# Shaping a minibinder for a tail assembly chaperone

A phenylalanine projects from one of the target's helices, with an arginine and a lysine nearby offering charge beside its greasy ring. It marks the binding site on a tail assembly chaperone from an Alphaproteobacteria bacterium, approached here by an 80-residue, three-helix minibinder.

Target sequence: MRASQFFSRQKHEEGIKVFLPLPNGTDTTEFVILQGRDSAAFRKAQAAYRDRKFAAAVGEKKESFDSELEGIKLTASAIKSWSLEEPFTQEAAVELLSNAPYLLDKLDEAMVDNSRFFPVEE

Starting binder: SKEEEKEEMIKRLIEIALELMEHEIKLAKVAAKAEEEPGNEEEEEELRRYQNRLALKNGDPTMKLQIGVVIGLIIALLLQ

A model of the two together, with the target as the first chain:
Amino acid sequence: MRASQFFSRQKHEEGIKVFLPLPNGTDTTEFVILQGRDSAAFRKAQAAYRDRKFAAAVGEKKESFDSELEGIKLTASAIKSWSLEEPFTQEAAVELLSNAPYLLDKLDEAMVDNSRFFPVEE
Amino acid sequence: SKEEEKEEMIKRLIEIALELMEHEIKLAKVAAKAEEEPGNEEEEEELRRYQNRLALKNGDPTMKLQIGVVIGLIIALLLQ
């Protein structure tokens, strides 16, 4: 096998289309373009998350790190764009995921599933 | 006193370690619940959700190194 068959970064950078169901489970045509864990943007956000968590843990004022919100921001950092009517911004993505935990769970599951980024051609 | 300073430093280091390990501790609790009721789909799904979140938050070895350094400092102070 060639070494290039093991490369993951480019597909993670391109991202995948993840459709957004309504809260009742009804399918829609709305989607986000979600980058994978090996993308540069996500890895940078992940490192910043670790640094902020460590700084908060060792600092004298520890209330500056909201673990749940920082996790939401981390997942939102992997969103490259979306089909929704609102202009895409990181702040808008954080607002969506904060108010829709089921979508946060769906995106988390998609990000850890490498097979989504490397579909088998058959 | 020096003994009081040492105890305060150890307490602070333990607090830091627990905060850094927050998600690992929560995952262990969820996993223990799922182990008590094998085949319970709701508990297995909750376990999967926490595993996914942990993979995204602690996805490289730097976090384990940070925790290891803090624990190592605690041990060093206790052996003084």

All structures and effects on binding are a model's predictions, presumably reasonable but not measured. Each round alters the template, the best binder so far. Substitutions come in groups, so explanations are inferences.

## Round 1: p.Arg49His, p.Leu56Phe, p.Gln66Glu

What do two rings on helix 2 and an acid on helix 3 do?

Result: Predicted binding weakens sharply, leaving no reliable pose. The binder's Leu56 normally nestles among the target's Phe42, Met111 and Val112, where a ring may not fit. The binder also gives up Arg49's salt bridge to target Asp105.

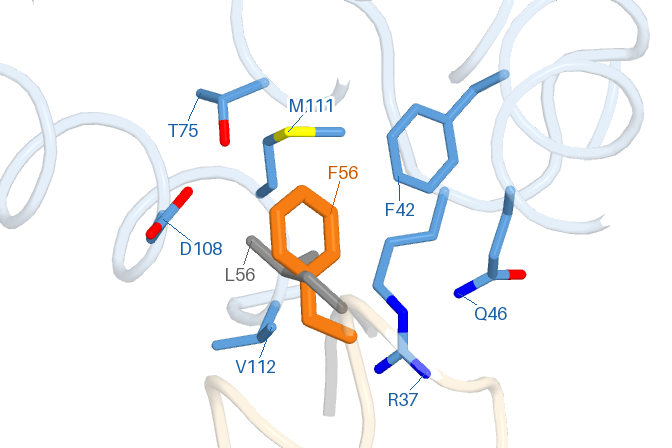
p.Leu56Phe near the target's Phe42, Met111 and Val112, with the old side chain gray, the new one orange and target residues blue. Throughout, dashed lines are the polar contacts of just the one model drawn; the text follows the consensus of the predictions, so the two can differ.

## Round 2: p.Asn52Arg, p.Leu56Tyr

How does helix 2 take two larger side chains?

Result: This variant scores far below the template and cannot be placed confidently. Both original residues touch the target's Asp108 and Val112, so crowding is plausible.

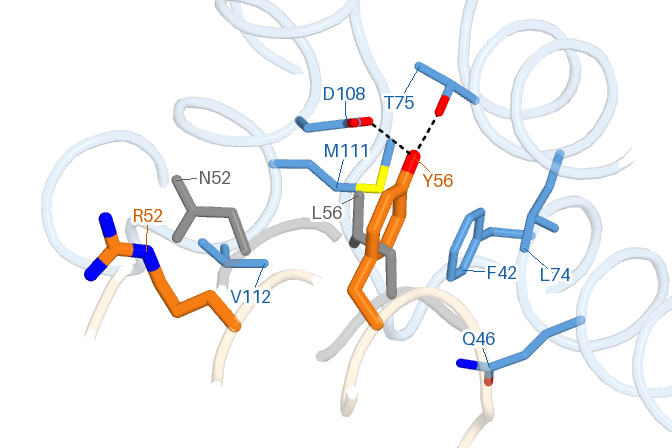
p.Leu56Tyr and p.Asn52Arg near the target's Phe42, Asp108 and Val112.

## Round 3: p.Glu19Ile, p.Ala55Lys

What follows from removing a charge on helix 1 and adding one on helix 2?

Result: This is a better predicted binder and becomes the template. Isoleucine keeps the contact with the target's Ala57, probably suiting that nonpolar spot better than glutamate. Lysine reaches target Val112, which alanine only grazed. The binder's Glu22 also gains a salt bridge to target Lys53, though hydrogen bonds are lost elsewhere.

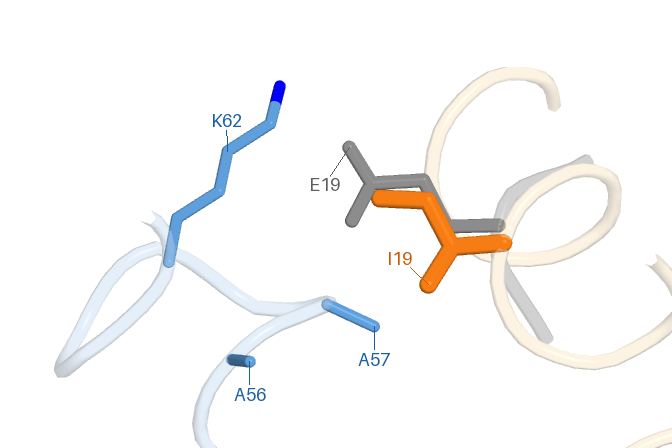
p.Glu19Ile beside the target's Ala56, Ala57 and Lys62.

## Round 4: p.Asn58Val, p.Thr62Phe

Do hydrophobic residues suit these spots on helices 2 and 3?

Result: The pair is predicted to weaken binding greatly. Valine loses asparagine's faint touch on the target's Lys53, while phenylalanine rests on target Arg50 as threonine did. Such small shifts leave the drop unexplained.

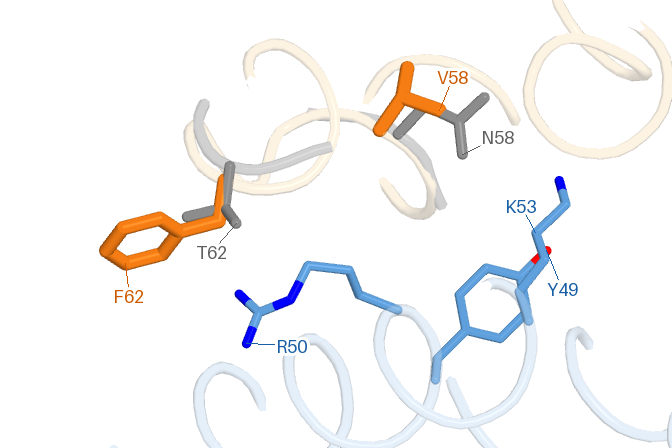
p.Thr62Phe and p.Asn58Val near the target's Tyr49, Arg50 and Lys53.

## Round 5: p.Leu20Ile, p.Thr62Asp

What about a leucine isomer on helix 1 and an acid on helix 3?

Result: The variant is a poorer predicted binder. Isoleucine, branching nearer the backbone, keeps the target's Phe54 but misses its Ala57. Aspartate loses threonine's hold on target Arg50, despite the opposite charge.

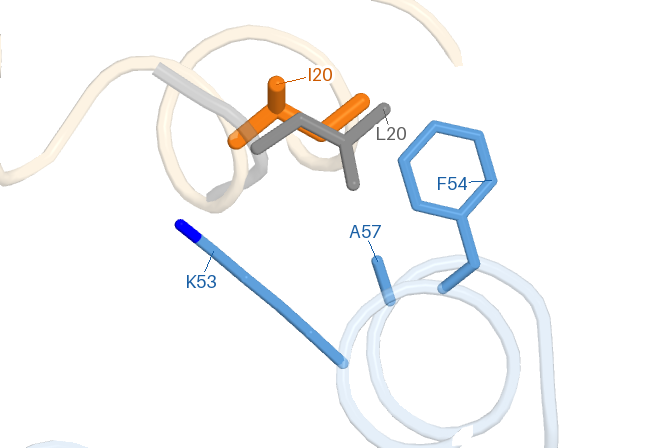
p.Leu20Ile against the target's Lys53, Phe54 and Ala57.

## Round 6: p.Gly59Phe, p.Gln66Asp

How do a ring ending helix 2 and an aspartate on helix 3 fare?

Result: They score below the template. Phenylalanine picks up the target's Gln46 as the binder's Asp60 loses it. The new aspartate forms a salt bridge with target Arg50, but its charge may sit poorly against target Phe54.

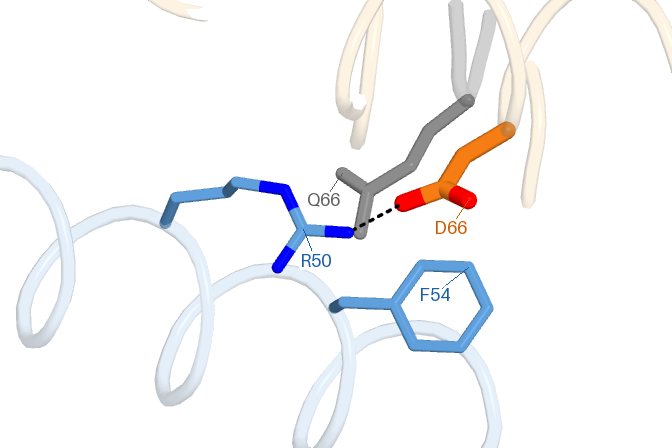
p.Gln66Asp beside the target's Arg50 and Phe54.

## Round 7: p.Glu22Gly, p.Asp60Ala

What happens without the acids on helix 1 and the loop before helix 3?

Result: Predicted binding falls steeply. Glycine drops the links to the target's Lys53 and Ser67, and alanine the salt bridge to its Arg50. This basic face probably favors some opposing charge, and glycine may also loosen the helix.

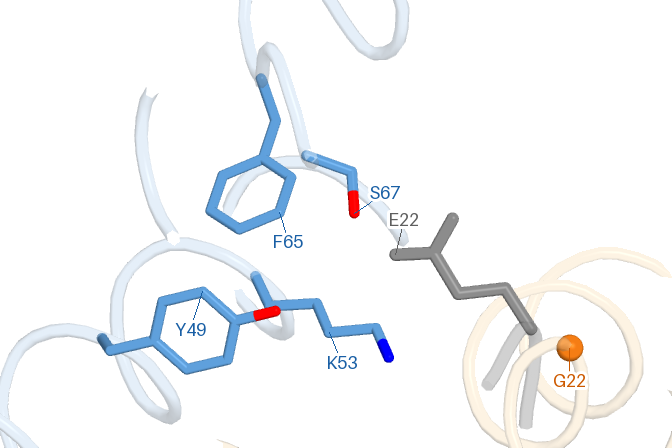
p.Glu22Gly near the target's Tyr49, Lys53 and Ser67.

## Round 8: p.Ile16Val, p.Lys55Met, p.Leu56Phe

Can hydrophobic swaps on helices 1 and 2 change the fit?

Result: The design is a much poorer predicted binder, with no dependable pose. Valine shortens a side chain lying on the target's Ala57 and Val58, and methionine replaces the lysine on its Val112. The ring at binder position 56 is again a suspect.

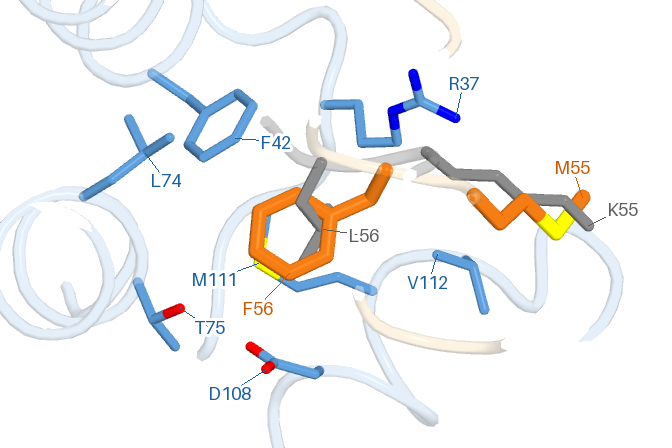
p.Leu56Phe and p.Lys55Met near the target's Phe42, Met111 and Val112.

## Round 9: p.Glu22Thr, p.Asn58Phe, p.Gln66Leu

What if each helix becomes less polar?

Result: The trio scores far below the template, and the pose is uncertain. Threonine cannot reproduce glutamate's salt bridge to the target's Lys53, and phenylalanine adds bulk nearby. Leucine's effect beside target Phe54 cannot be separated out.

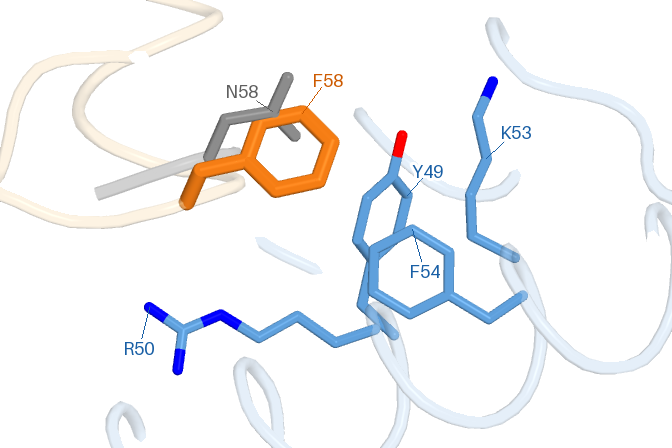
p.Asn58Phe near the target's Tyr49, Arg50, Lys53 and Phe54.

## Round 10: p.Glu22Phe, p.Asp60Glu

How do a ring on helix 1 and a longer loop acid compare?

Result: They are predicted to weaken binding severely, with no trustworthy pose. The ring removes the charge facing the target's Lys53, while glutamate's extra length may misalign the salt bridge to its Arg50.

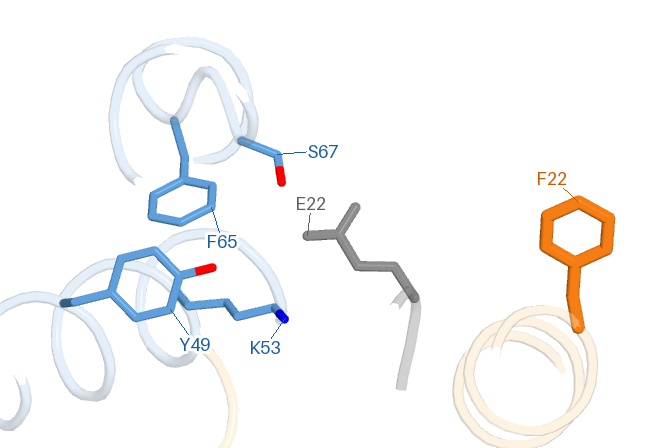
p.Glu22Phe, laid onto the template's pose, near the target's Lys53, Phe65 and Ser67.

## Round 11: p.Ile16Ser, p.Leu56Ser

What does serine do on helices 1 and 2?

Result: Predicted binding is far weaker, and no convincing pose emerges. Small polar side chains presumably leave the target's Ala57 and Val58 uncovered and the pocket by its Phe42 empty.

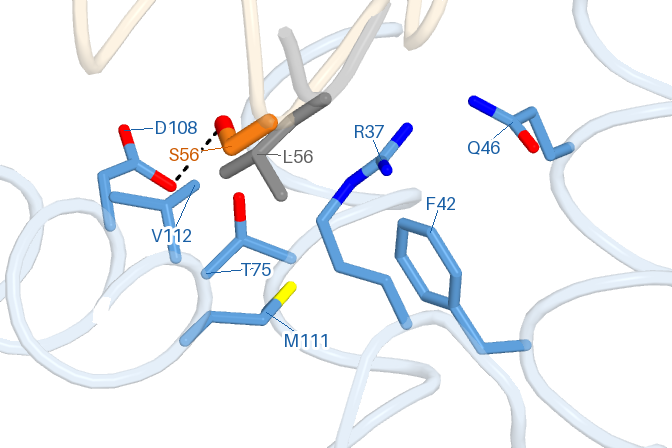
p.Leu56Ser among the target's Phe42, Met111 and Val112.

## Round 12: p.Arg49Ala, p.Lys57Gly

What if helix 2 sheds two long, basic side chains?

Result: The variant scores far below the template and lacks a settled pose. Alanine cannot pair with the target's Asp105, and glycine has no side chain to lay on its Tyr49 and Gly71.

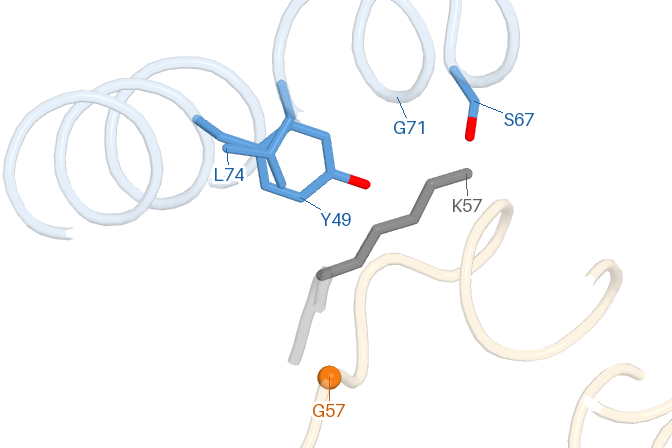
p.Lys57Gly, laid onto the template's pose, near the target's Tyr49 and Gly71.

## Round 13: p.Leu20Met, p.Arg53His

How do methionine on helix 1 and histidine on helix 2 perform?

Result: They make a poorer predicted binder. Methionine keeps the target's Phe54 but, like isoleucine earlier, loses its Ala57; the backbone hydrogen bond to target Lys53 goes too. Histidine gives up arginine's salt bridge to target Asp105.

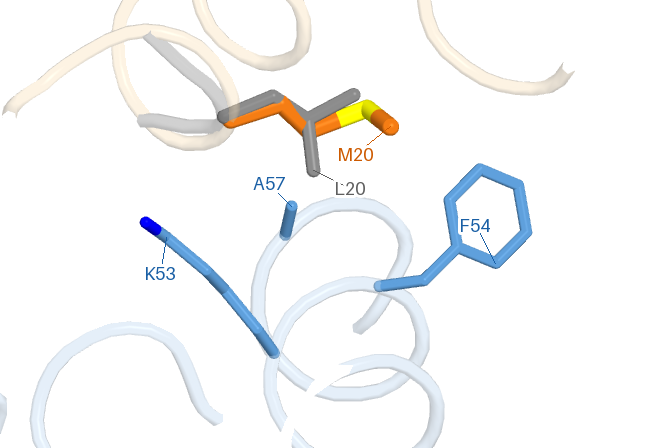
p.Leu20Met beside the target's Lys53, Phe54 and Ala57.

## Round 14: p.Leu56Ile, p.Lys57Leu

What do two neighboring aliphatic substitutions on helix 2 bring?

Result: They are predicted to strengthen binding, and both join the template. Isoleucine stays in the pocket, trading the target's Arg37 for its hydrophobic Leu74. Leucine covers target Tyr49 and Gly71 as lysine did, perhaps more comfortably without a charge. The binder's Arg53 switches from target Asp105 to Asp108.

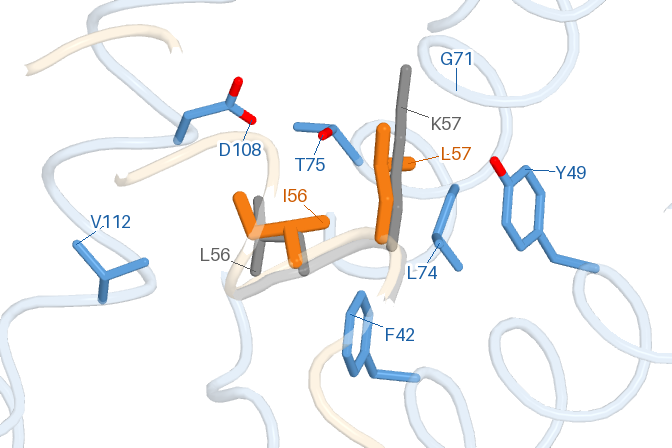
p.Leu56Ile and p.Lys57Leu near the target's Phe42, Tyr49, Gly71 and Leu74.

## Round 15: p.His23Pro, p.Glu45Arg, p.Gln66Ile

What comes of changing helices 1, 2 and 3 together?

Result: The variant scores above the template and replaces it. Isoleucine lies against both Phe54 and Arg50 of the target, plausibly matching the ring and the arginine's carbon stem. Proline forfeits a hydrogen bond to target Tyr49, and binder position 45 has no lasting contact before or after. Target Lys53 loses its salt bridge with the binder's Glu22 but gains a hydrogen bond from the binder's Asn58.

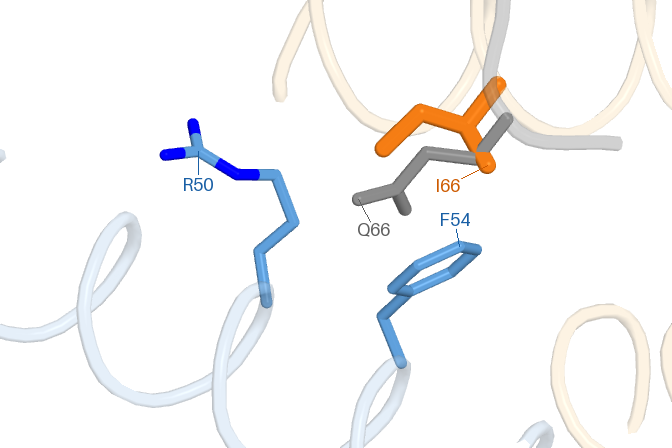
p.Gln66Ile against the target's Arg50 and Phe54.

## Round 16: p.Pro23Gln, p.Thr62Asp

How does the template respond to glutamine on helix 1 and aspartate on helix 3?

Result: Predicted binding weakens. Aspartate now does form a salt bridge with the target's Arg50, and glutamine, like proline, only brushes the target. The loss of binder Asn58's hydrogen bond to target Lys53 may contribute.

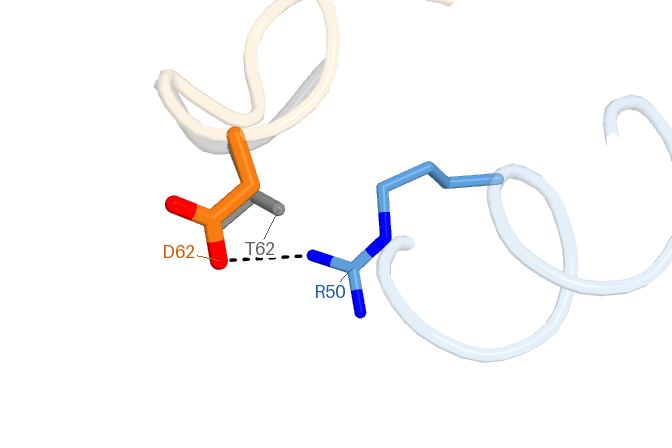
p.Thr62Asp beside the target's Arg50.

## Round 17: p.Arg53Glu, p.Leu57Val

Do a charge reversal and a shorter side chain on helix 2 matter?

Result: Predicted binding is about unchanged, and the template stays. Valine still touches the target's Tyr49. Glutamate abandons arginine's links to target Thr75 and Asp108, suggesting these are dispensable here.

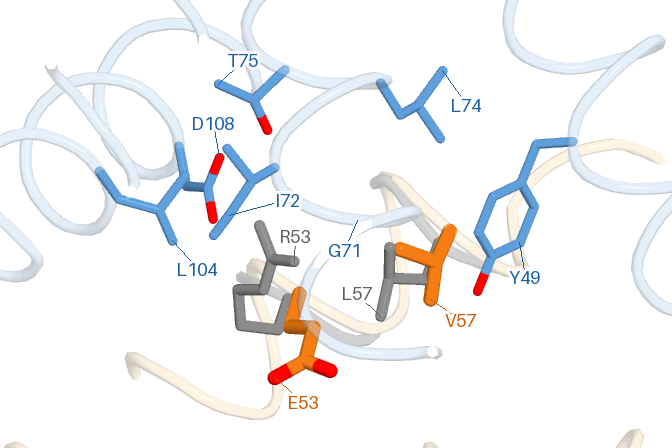
p.Leu57Val and p.Arg53Glu near the target's Tyr49, Thr75 and Asp108.

## Round 18: p.Ile19Phe, p.Leu57Ile

What about a ring on helix 1 with a leucine isomer on helix 2?

Result: This design scores below the template. Isoleucine keeps the target's Tyr49, and phenylalanine spreads from its Ala57 and Lys62 onto its Lys53, Ala56 and Phe65. The ring may nudge its neighbors aside, since the binder's Leu20, Glu22 and Asn58 all lose contacts.

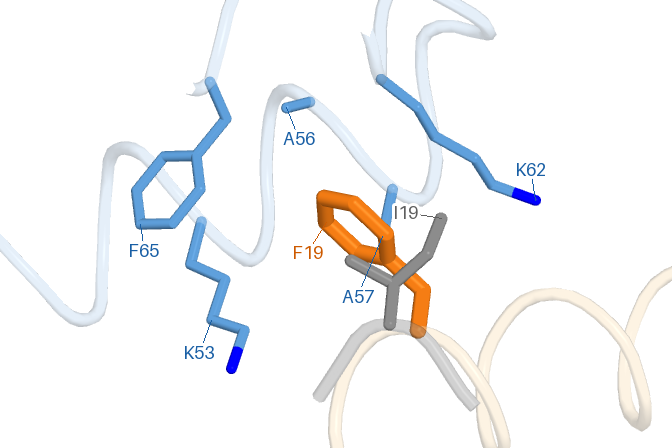
p.Ile19Phe among the target's Lys53, Ala57, Lys62 and Phe65.

## What this target wants

The best design comes from round 15 and carries p.Glu19Ile, p.His23Pro, p.Glu45Arg, p.Ala55Lys, p.Leu56Ile, p.Lys57Leu and p.Gln66Ile. It is a far better predicted binder than the start, with a confidently modelled interface.

Final binder: SKEEEKEEMIKRLIEIALILMEPEIKLAKVAAKAEEEPGNEEEERELRRYQNRLKILNGDPTMKLIIGVVIGLIIALLLQ

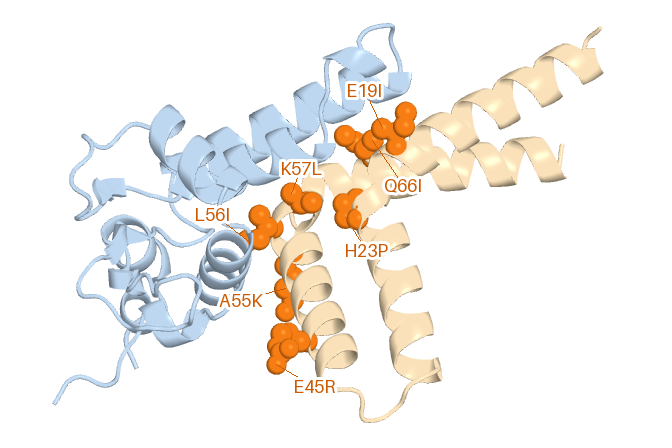
The final complex, with the target pale blue, the binder pale orange and side chains that differ from the start as orange spheres.

The predictions favor medium-sized aliphatic side chains at the heart of the interface. The binder's Ile56 fills the pocket formed by the target's Phe42, Leu74, Met111 and Val112, and its Leu57 covers target Tyr49. The binder's Ile16, Ile19, Leu20 and Ile66 share the target patch of Phe54, Ala57 and Val58.

Around these, the predictions favor keeping binder Asp60 and Thr62 against target Arg50, binder Arg49 against target Asp105, and binder Glu22 and Asn58 as hydrogen-bonding partners for target Ser67 and Lys53.

They argue against rings or serine at binder position 56, a ring at 19, and acids at 62 or 66, though each was tried only alongside other substitutions. An extra salt bridge or broader contact does not by itself make a better predicted binder.